# Shaping a minibinder against GvpU

The target is GvpU, a gas vesicle accessory protein from Acetobacter. The sequence used here may represent a single domain of it.

Target sequence: MPEDKVFNNDEDFFLQNIVKLSNKFGVGFDITLLVSGVMVSGTLISGRDYYEGQGDVFLKLSKQEDSIEKTLGEFWKGFSAIYDAEENENITLEDVPAPAYIHLSNAQIVSGITITPQPPIAFWRGKISSVDGFFIGRVSPGAG

The binder is a helical miniprotein of 63 residues.

Starting design: MSLKLTSKIIKLALKIKKDQLEDPEFINSVSPSTIEHLKYRIKVFTKILKKIEEKIKEEEEAQ

Structure prediction before any mutation:
């Protein structure tokens, strides 16, 4: 099926490189993604910061040493090591593995004039291949 | 990517991370292990920046 090769990479090349920058250097900015007909607005963060941050949310919910929340927190934080390769000083940006996921902090869903939830979702994760478009900046209430 | 652009990106990354260490709201929102990793990333990026700046200077002197 030679024509099926055209469908192997439906990812925005420039967005992939923005995510590579974020994963390698931990830089970020406000961004809005078009995903499945809605906009997801938030702050671009690295994959490491996602796992560390979500893990810290769980740890803060822990009320005792053996709680499920402490276990979940440690589990999430352990996955941050996936991004150790990106931080290797001997790897150039061009050599960073092509990312499959994009991560946001303080995410909100924008549908029409509605922006939810309040407070925002602390940490959000999505597939880059599911992003149909994006723009830099955050949609805010009353910005009209 | 050019060495000059790379150095600018690393400088930006360093500013962001150092600002996080100076932000009480951020520091109170994360675990100690997150803070220790943040300090480690600053140390690593500082070393990388120094190496890149040395290479840029060498390339300019070779021209």
């Amino acid at each position: 099926m030679p024509e099926d090769k055209v469908f192997n990479n439906d990812e925005d090349f420039f967005l992939q490189n923005i995510v590579k920058l974020s994963n390698k250097f931990g830089v970020g900015f406000d961004i809005t993604l078009l995903v499945s007909g809605v906009m997801v607005s938030g702050t671009l963060i690295s994959g490491r910061d996602y796992y560390e941050g979500q893990g810290d949310v769980f740890l803060k919910l822990s009320k005792q040493e053996d709680s499920i929340e402490k276990t979940l927190g440690e589990f999430w934080k352990g996955f941050s090591a996936i991004y150790d390769a990106e931080e290797n000083e001997n790897i150039t940006l061009e050599d960073v593995p092509a990312p499959a996921y994009i991560h946001l902090s303080n995410a909100q869903i924008v549908s029409g004039i509605t922006i939810t939830p309040q407070p925002p979702i602390a940490f959000w994760r999505g597939k880059i291949s599911s992003v149909d478009g994006f723009f830099i900046g955050r949609v805010s209430p009353g910005a009209g | 990517m050019s060495l000059k652009l790379t150095s600018k990106i690393i400088k930006l990354a360093l500013k962001i991370k150092k600002d996080q260490l100076e932000d009480p709201e951020f520091i109170n929102s994360v675990s100690p292990s997150t803070i220790e990793h943040l300090k480690y990333r600053i140390k690593v990026f500082t070393k990388i920046l120094k190496k890149i700046e040395e290479k840029i200077k060498e390339e300019e002197e070779a021209q």

The site on the target includes a hydrophobic patch formed by Leu21, Phe25 and Val27, with Gly26 in the adjoining loop. It also holds many charged residues, among them Arg48, Asp49, Glu52, Asp56, Lys60, Lys77, Glu87 and Glu89. All structures and binding effects described here are predicted by computer, and none has been measured in a laboratory.

Every substitution is made in the binder, and each variant is compared with the reference, the best design up to that point. The first reference is the starting design, which has no reliably predicted position on the target.

## The binder's helices and connecting loop

The first variant combines Ile9→Ala and Leu12→Met in helix 1 with Val30→Leu in the loop before helix 3. Predicted affinity falls. All three exchange one nonpolar side chain for another, with alanine giving up much of the bulk at position 9. Neither design docks convincingly, so contacts cannot explain the difference.

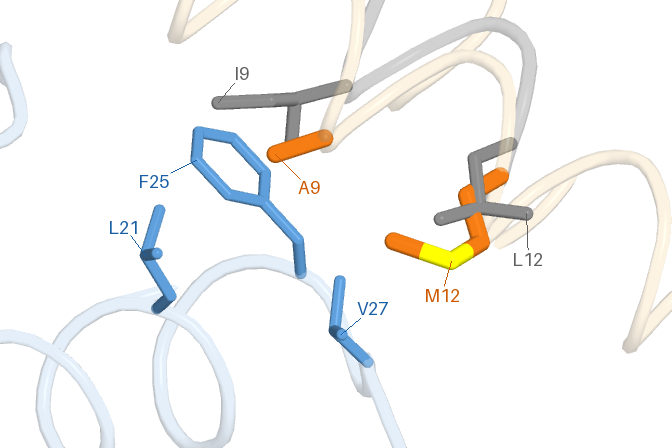
Ile9→Ala and Leu12→Met beside the target's Leu21, Phe25 and Val27, with old side chains gray, new ones orange and target residues blue. These views use one predicted model apiece and draw its polar contacts as dashes; some don't hold up in repeat predictions, and the text doesn't count them.

With Glu25→Asn in helix 2 and Arg41→Glu in helix 3, predicted affinity falls. One substitution removes a negative charge and the other turns a positive charge negative. The binding mode stays uncertain, and their effects cannot be separated.

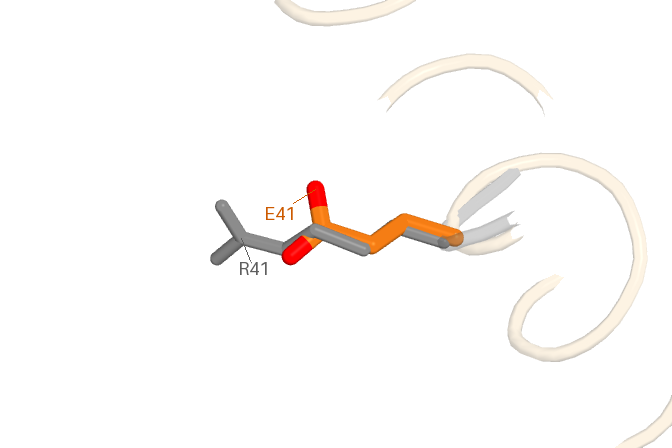
Arg41→Glu, with the old binder overlaid on the new pose and no target residue near enough to draw.

Pairing Ile9→Phe with Arg41→Asp lowers predicted affinity. Helix 1 gains an aromatic ring and helix 3 a short acidic side chain, but there is no dependable interface in which to judge either.

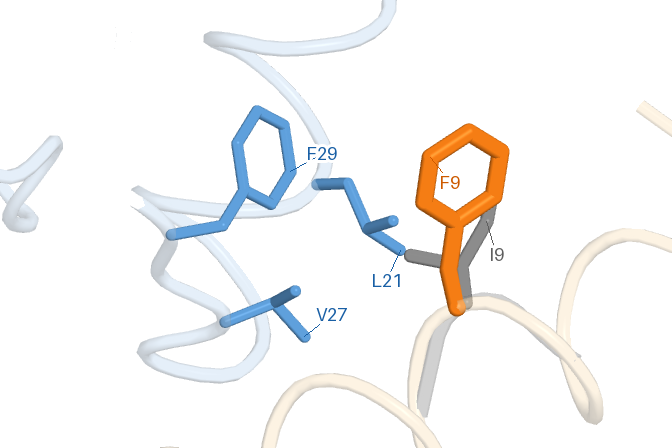
Ile9→Phe near the target's Leu21, Val27 and Phe29, with the old binder overlaid on the new pose.

Next come Met1→Arg at the N-terminus and Phe45→Tyr in helix 3, and predicted affinity falls. Both make a hydrophobic position more polar, although the placement is too uncertain to show whether that is the cause.

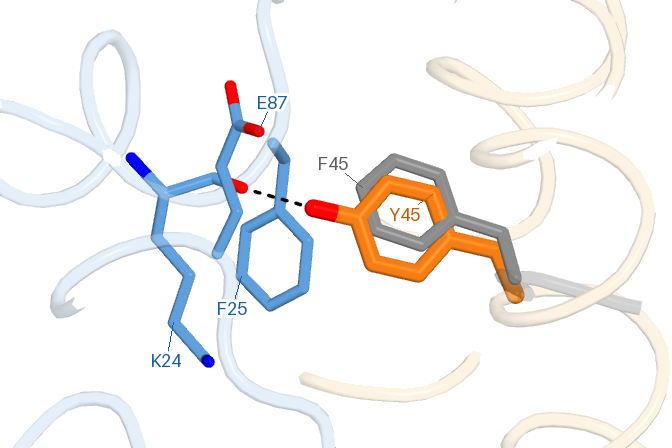
Phe45→Tyr with the target's Lys24, Phe25 and Glu87.

Arg41→Asp on its own reduces predicted affinity. No contacts can be trusted yet, but the charge reversal is now isolated. It could account for the earlier decline alongside Phe9, which leaves the value of that ring open.

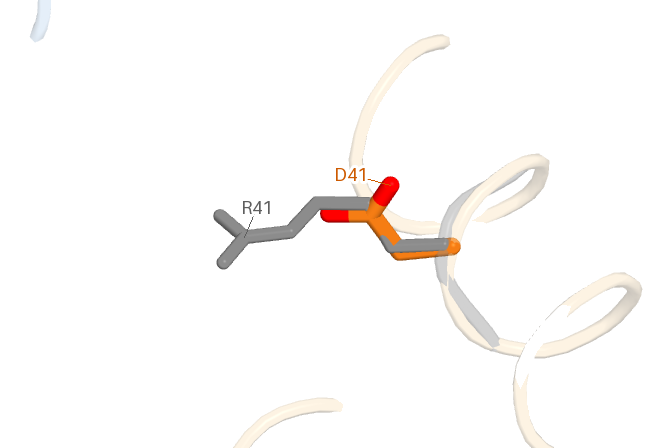
Arg41→Asp, with the old binder superimposed on the new pose and no target residue within drawing range.

A variant carries Ile10→Arg, Asn28→Trp and Thr34→His, one in each helix. Its predicted affinity falls. Each new side chain is larger than the old one, but without a settled binding mode none can be singled out.

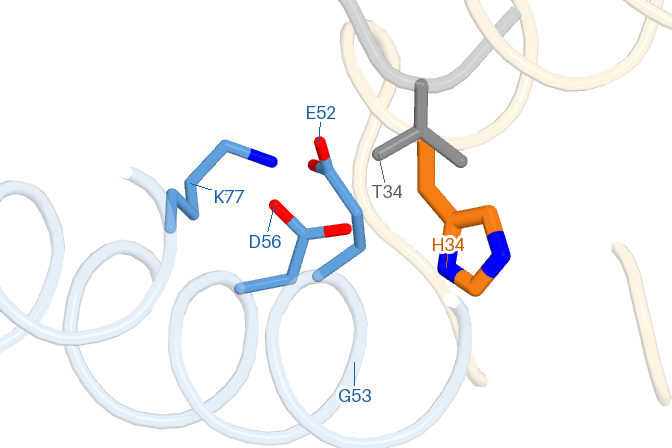
Thr34→His with the target's Glu52, Gly53, Asp56 and Lys77.

For Ser33→Tyr, at the start of helix 3, predicted affinity drops. A large phenolic ring replaces a small hydroxyl side chain, and the docking remains too doubtful to say why this matters. The starting design is still the reference.

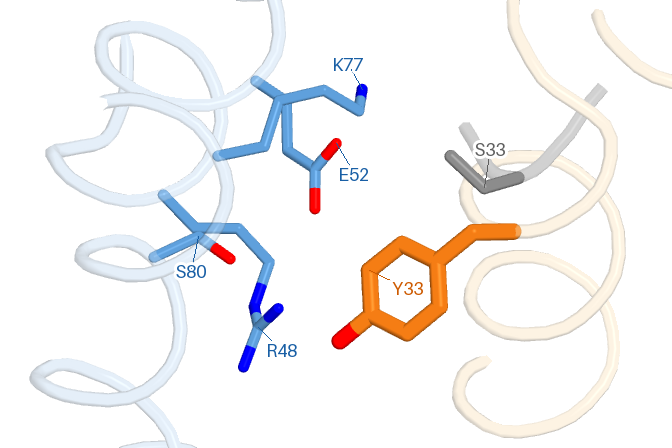
Ser33→Tyr with the target's Arg48, Glu52, Lys77 and Ser80.

## The entry to helix 3

Ser31→Thr in the loop and His37→Arg in helix 3 are made together, and predicted affinity rises. The binder now takes up a well-defined position. Thr31 hydrogen-bonds to the target's Asp56 and rests against both Asp56 and Leu59, a setting suited to a side chain with a hydroxyl and a methyl group. Arg37 forms a salt bridge with the target's Glu52, despite lying near the target's positive Arg48. Either substitution or both may be responsible, and both enter the new reference.

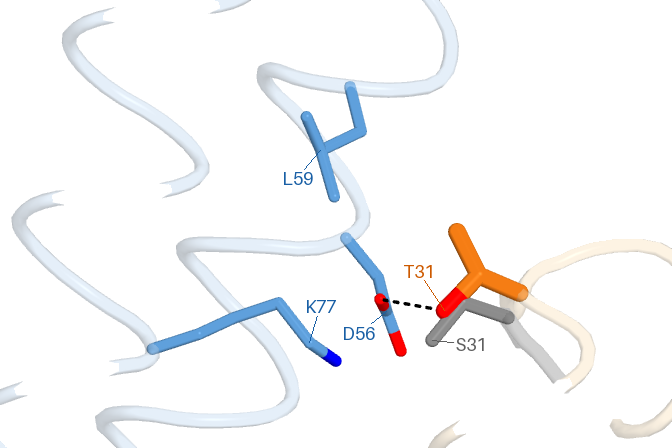
Ser31→Thr with the target's Asp56, Leu59 and Lys77.

With Thr31→Arg, predicted affinity falls sharply. The threonine's contacts with the target's Asp56 and Leu59 can no longer be traced, because the whole binder loses its defined position. Arginine might seem a natural partner for aspartate, but it is probably too long for this close approach, and it brings positive charge toward the target's Lys60 and Lys77.

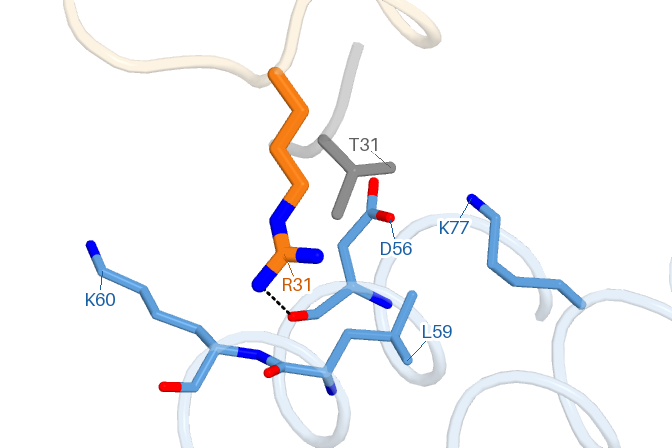
Thr31→Arg with the target's Asp56, Leu59, Lys60 and Lys77.

Combining Ile16→Leu in helix 1 with Thr31→Arg produces a large fall in predicted affinity. In the reference, Ile16 lies against the target's Val27, while this variant has no reliable placement. Arg31 alone is enough for such a loss, so little is learned about leucine except that it offers no rescue. The reference keeps Ile16 and Thr31.

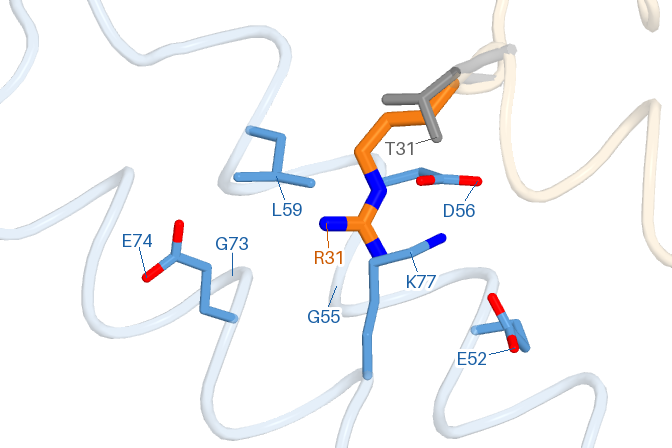
Thr31→Arg in the variant overlaid on the reference's pose, with target residues including Glu52, Asp56, Leu59 and Lys77.

## Helix 1 and the far end of helix 3

Lys17→Arg, in helix 1, raises predicted affinity. The lysine hydrogen-bonds to the backbone of the target's Phe25. The arginine instead bonds to the backbone of the target's Gly26, packs against that glycine and forms a salt bridge with Asp49. The charge is unchanged, so the benefit likely comes from the broad guanidinium group, which can engage a backbone carbonyl and a carboxylate at once. Elsewhere, the binder's Met1 and Arg37 gain packing against the target's Leu21 and Glu52, respectively. Arg17 is carried forward.

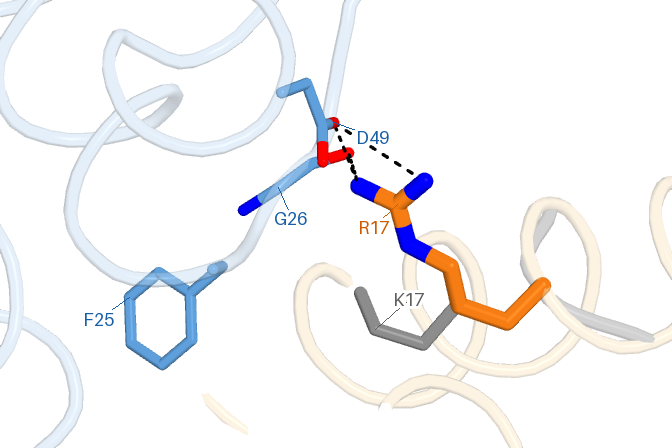
Lys17→Arg with the target's Phe25, Gly26 and Asp49.

The next variant joins Ile9→Phe in helix 1 with Tyr40→His and Ile48→Gln in helix 3. Predicted affinity rises. Phe9 keeps the isoleucine's contacts with the target's Leu21 and Phe25, though not with Val27. Position 40 has no lasting partner before or after. Gln48 still lies against the target's Glu89, and its amide adds a hydrogen bond to the backbone of Glu87 that isoleucine cannot make.

The binder's N-terminal end also engages further: Met1 and Thr6 meet the target's Phe25, and the Met1 backbone bonds to the target's Glu94. The gain cannot be assigned to any one substitution, and all three join the reference.

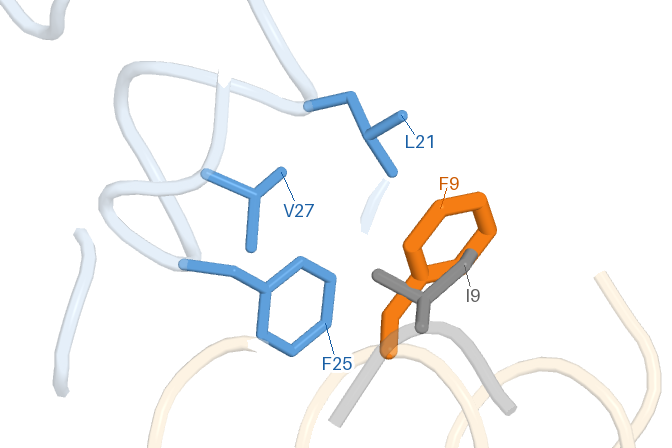
Ile9→Phe with the target's Leu21, Phe25 and Val27.

## Helix 2 and its flanks

With Ser29→Ala in helix 2 and Ser33→Asp in helix 3, predicted affinity rises. Position 29 only grazes the target's Asp56 and Lys60 in either form. At position 33, a hydrogen bond to the target's Lys77 becomes a salt bridge. That charge pairing is a plausible source of the gain, though Asp33 is not tested alone. Nearby, the backbone of the binder's Thr31 gains a hydrogen bond to the target's Asp56, and Arg37 gains one to the target's Ser80 while losing its packing on Glu52. This variant becomes the reference.

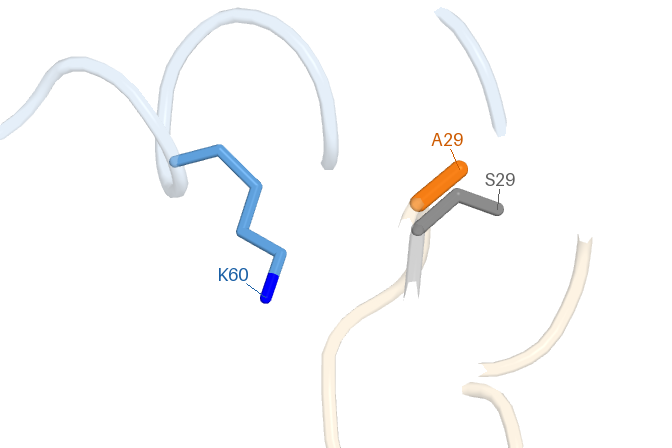
Ser29→Ala beside the target's Lys60.

Gln20→Arg, late in helix 1, leaves predicted affinity about the same. The glutamine has no consistent partner, whereas Arg20 forms a salt bridge with the target's Asp49. However, the binder's Arg17 gives up its own bridge to Asp49 and its contacts with the target's Gly26, bonding to the Phe25 backbone instead. The two arginines appear to compete for one carboxylate, so the new bridge merely replaces an old one. The reference retains Gln20.

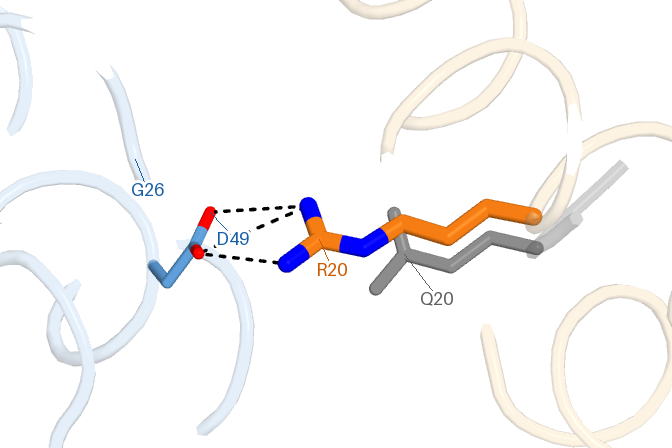
Gln20→Arg with the target's Gly26 and Asp49.

## The middle of helix 3 and its neighbors

Asn28→Asp in helix 2 is combined with Arg41→Asp and Val44→Trp in helix 3. Predicted affinity falls steeply. Residue 28 keeps its hydrogen bond to the target's Lys60, which runs through the binder's backbone. Arg41 lies against the target's Arg48, a like charge, but bridges to the target's Asp49 and Glu87. Asp41 pairs with Arg48 and forfeits both acidic partners.

Trp44 reaches the target's Ile91, where valine has no regular contact. Helix 1 also rearranges its contacts: the binder's Thr6 and Ile10 leave the target's Phe25, and Ile16 leaves Val27. New packing, including Phe9 on the target's Val27, evidently does not compensate.

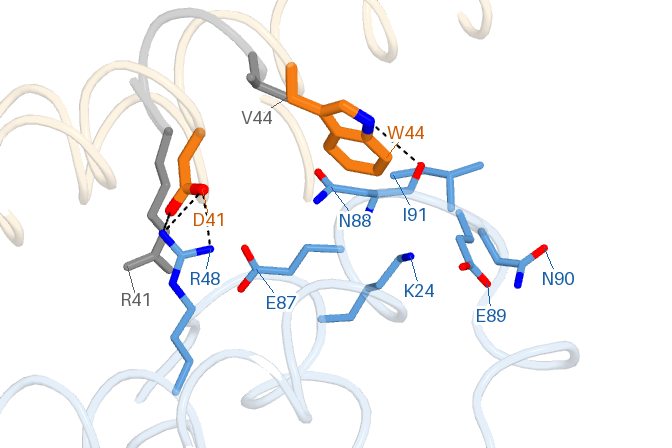
Arg41→Asp and Val44→Trp amid target residues including Arg48, Glu87, Glu89 and Ile91.

When Arg41→Asp and Val44→Trp are made with Asn28 left in place, predicted affinity falls by a wide margin. Asp28 is therefore not needed for the loss. Asp41 again trades the target's Asp49 and Glu87 for Arg48, and Trp44 lies against the target's Ala85, Glu86 and Ile91. The binder's Thr6 and Ile10 again lose the target's Phe25, and Arg17 loses its bond to Gly26.

Every variant with an acid at position 41 has lower predicted affinity, suggesting that the nearby carboxylates matter more than the target's Arg48. The bulky tryptophan may also displace helix 1, but its share is not isolated. Neither variant replaces the reference.

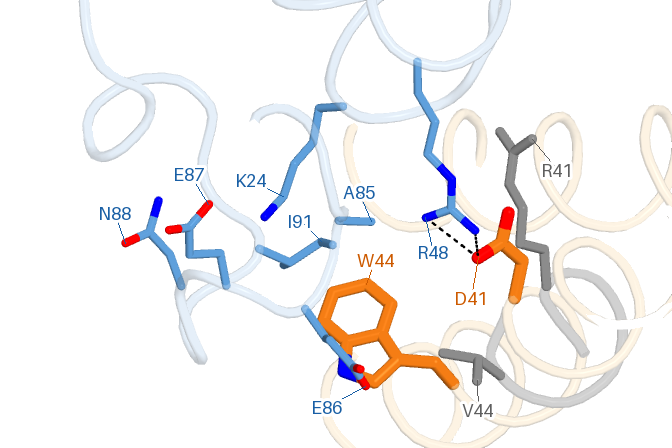
Arg41→Asp and Val44→Trp amid target residues including Arg48, Ala85, Glu86, Glu87 and Ile91.

Phe9→Met and Arg17→Lys in helix 1 are tried with Phe45→His in helix 3, and predicted affinity declines. Met9 keeps the contacts with the target's Leu21 and Phe25. Lys17 returns to the target's Phe25 backbone, giving up Gly26 and Asp49. Phe45 packs against the target's Phe25 and Glu87, whereas the smaller, more polar His45 only brushes Lys24 and Phe25. The earlier single substitution at position 17 makes lysine a likely contributor, and poorer packing at position 45 may add to the loss. The reference stands.

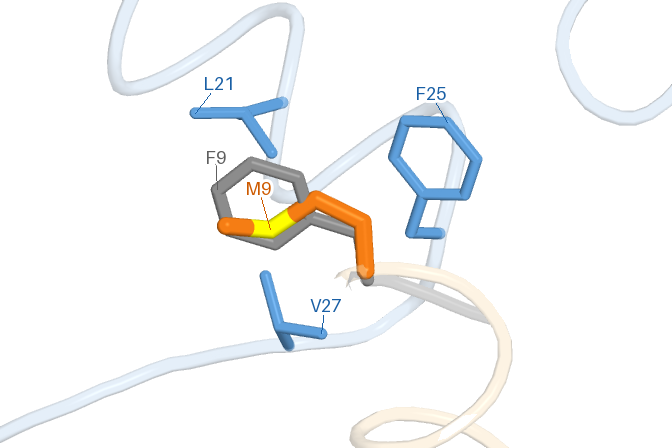
Phe9→Met with the target's Leu21, Phe25 and Val27.

## The whole interface

The best design is the reference established by Ser29→Ala and Ser33→Asp. It also carries Ile9→Phe, Lys17→Arg, Ser31→Thr, His37→Arg, Tyr40→His and Ile48→Gln. Its predicted affinity is far higher than that of the starting design, and its interface is modelled with confidence.

Best design: MSLKLTSKFIKLALKIRKDQLEDPEFINAVTPDTIERLKHRIKVFTKQLKKIEEKIKEEEEAQ

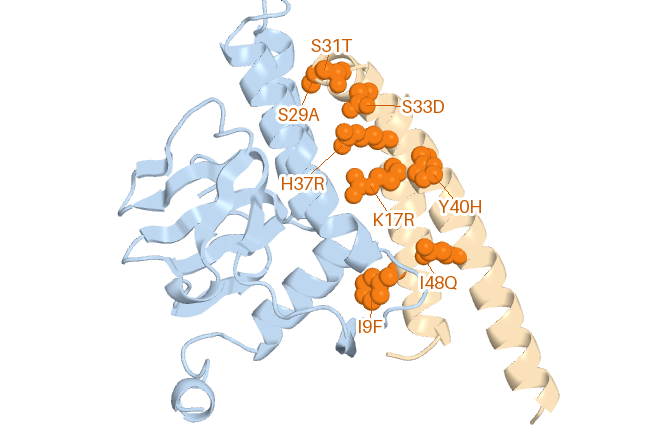
The complete complex, with the target pale blue, the binder pale orange and side chains that differ from the start shown as orange spheres.

The predictions favor nonpolar cover for the target's Leu21, Phe25 and Val27. The binder supplies it through Phe9, Ile10, Leu12, Ala13, Ile16 and Phe45, helped by Met1 and Thr6. At the edge of this patch, arginine is preferred to lysine at binder position 17, where it reaches both the target's Gly26 and Asp49.

Around the target's Asp56 and Lys77, the models favor compact polar side chains: the binder's Thr31 and Thr34 for hydrogen bonds, and Asp33 for a salt bridge. Farther along helix 3, the binder's Arg37 meets the target's Glu52, Arg41 meets Asp49 and Glu87, Gln48 bonds to the Glu87 backbone, and Lys51 pairs with Glu89. Several of these residues are never varied alone, so their individual worth is less certain.

The predictions argue most clearly against arginine at binder position 31 and an acid at position 41. With weaker support, they discourage tyrosine at 33, tryptophan at 44 and more polar rings at 45. A second arginine at position 20, competing for the target's Asp49, brings no predicted benefit.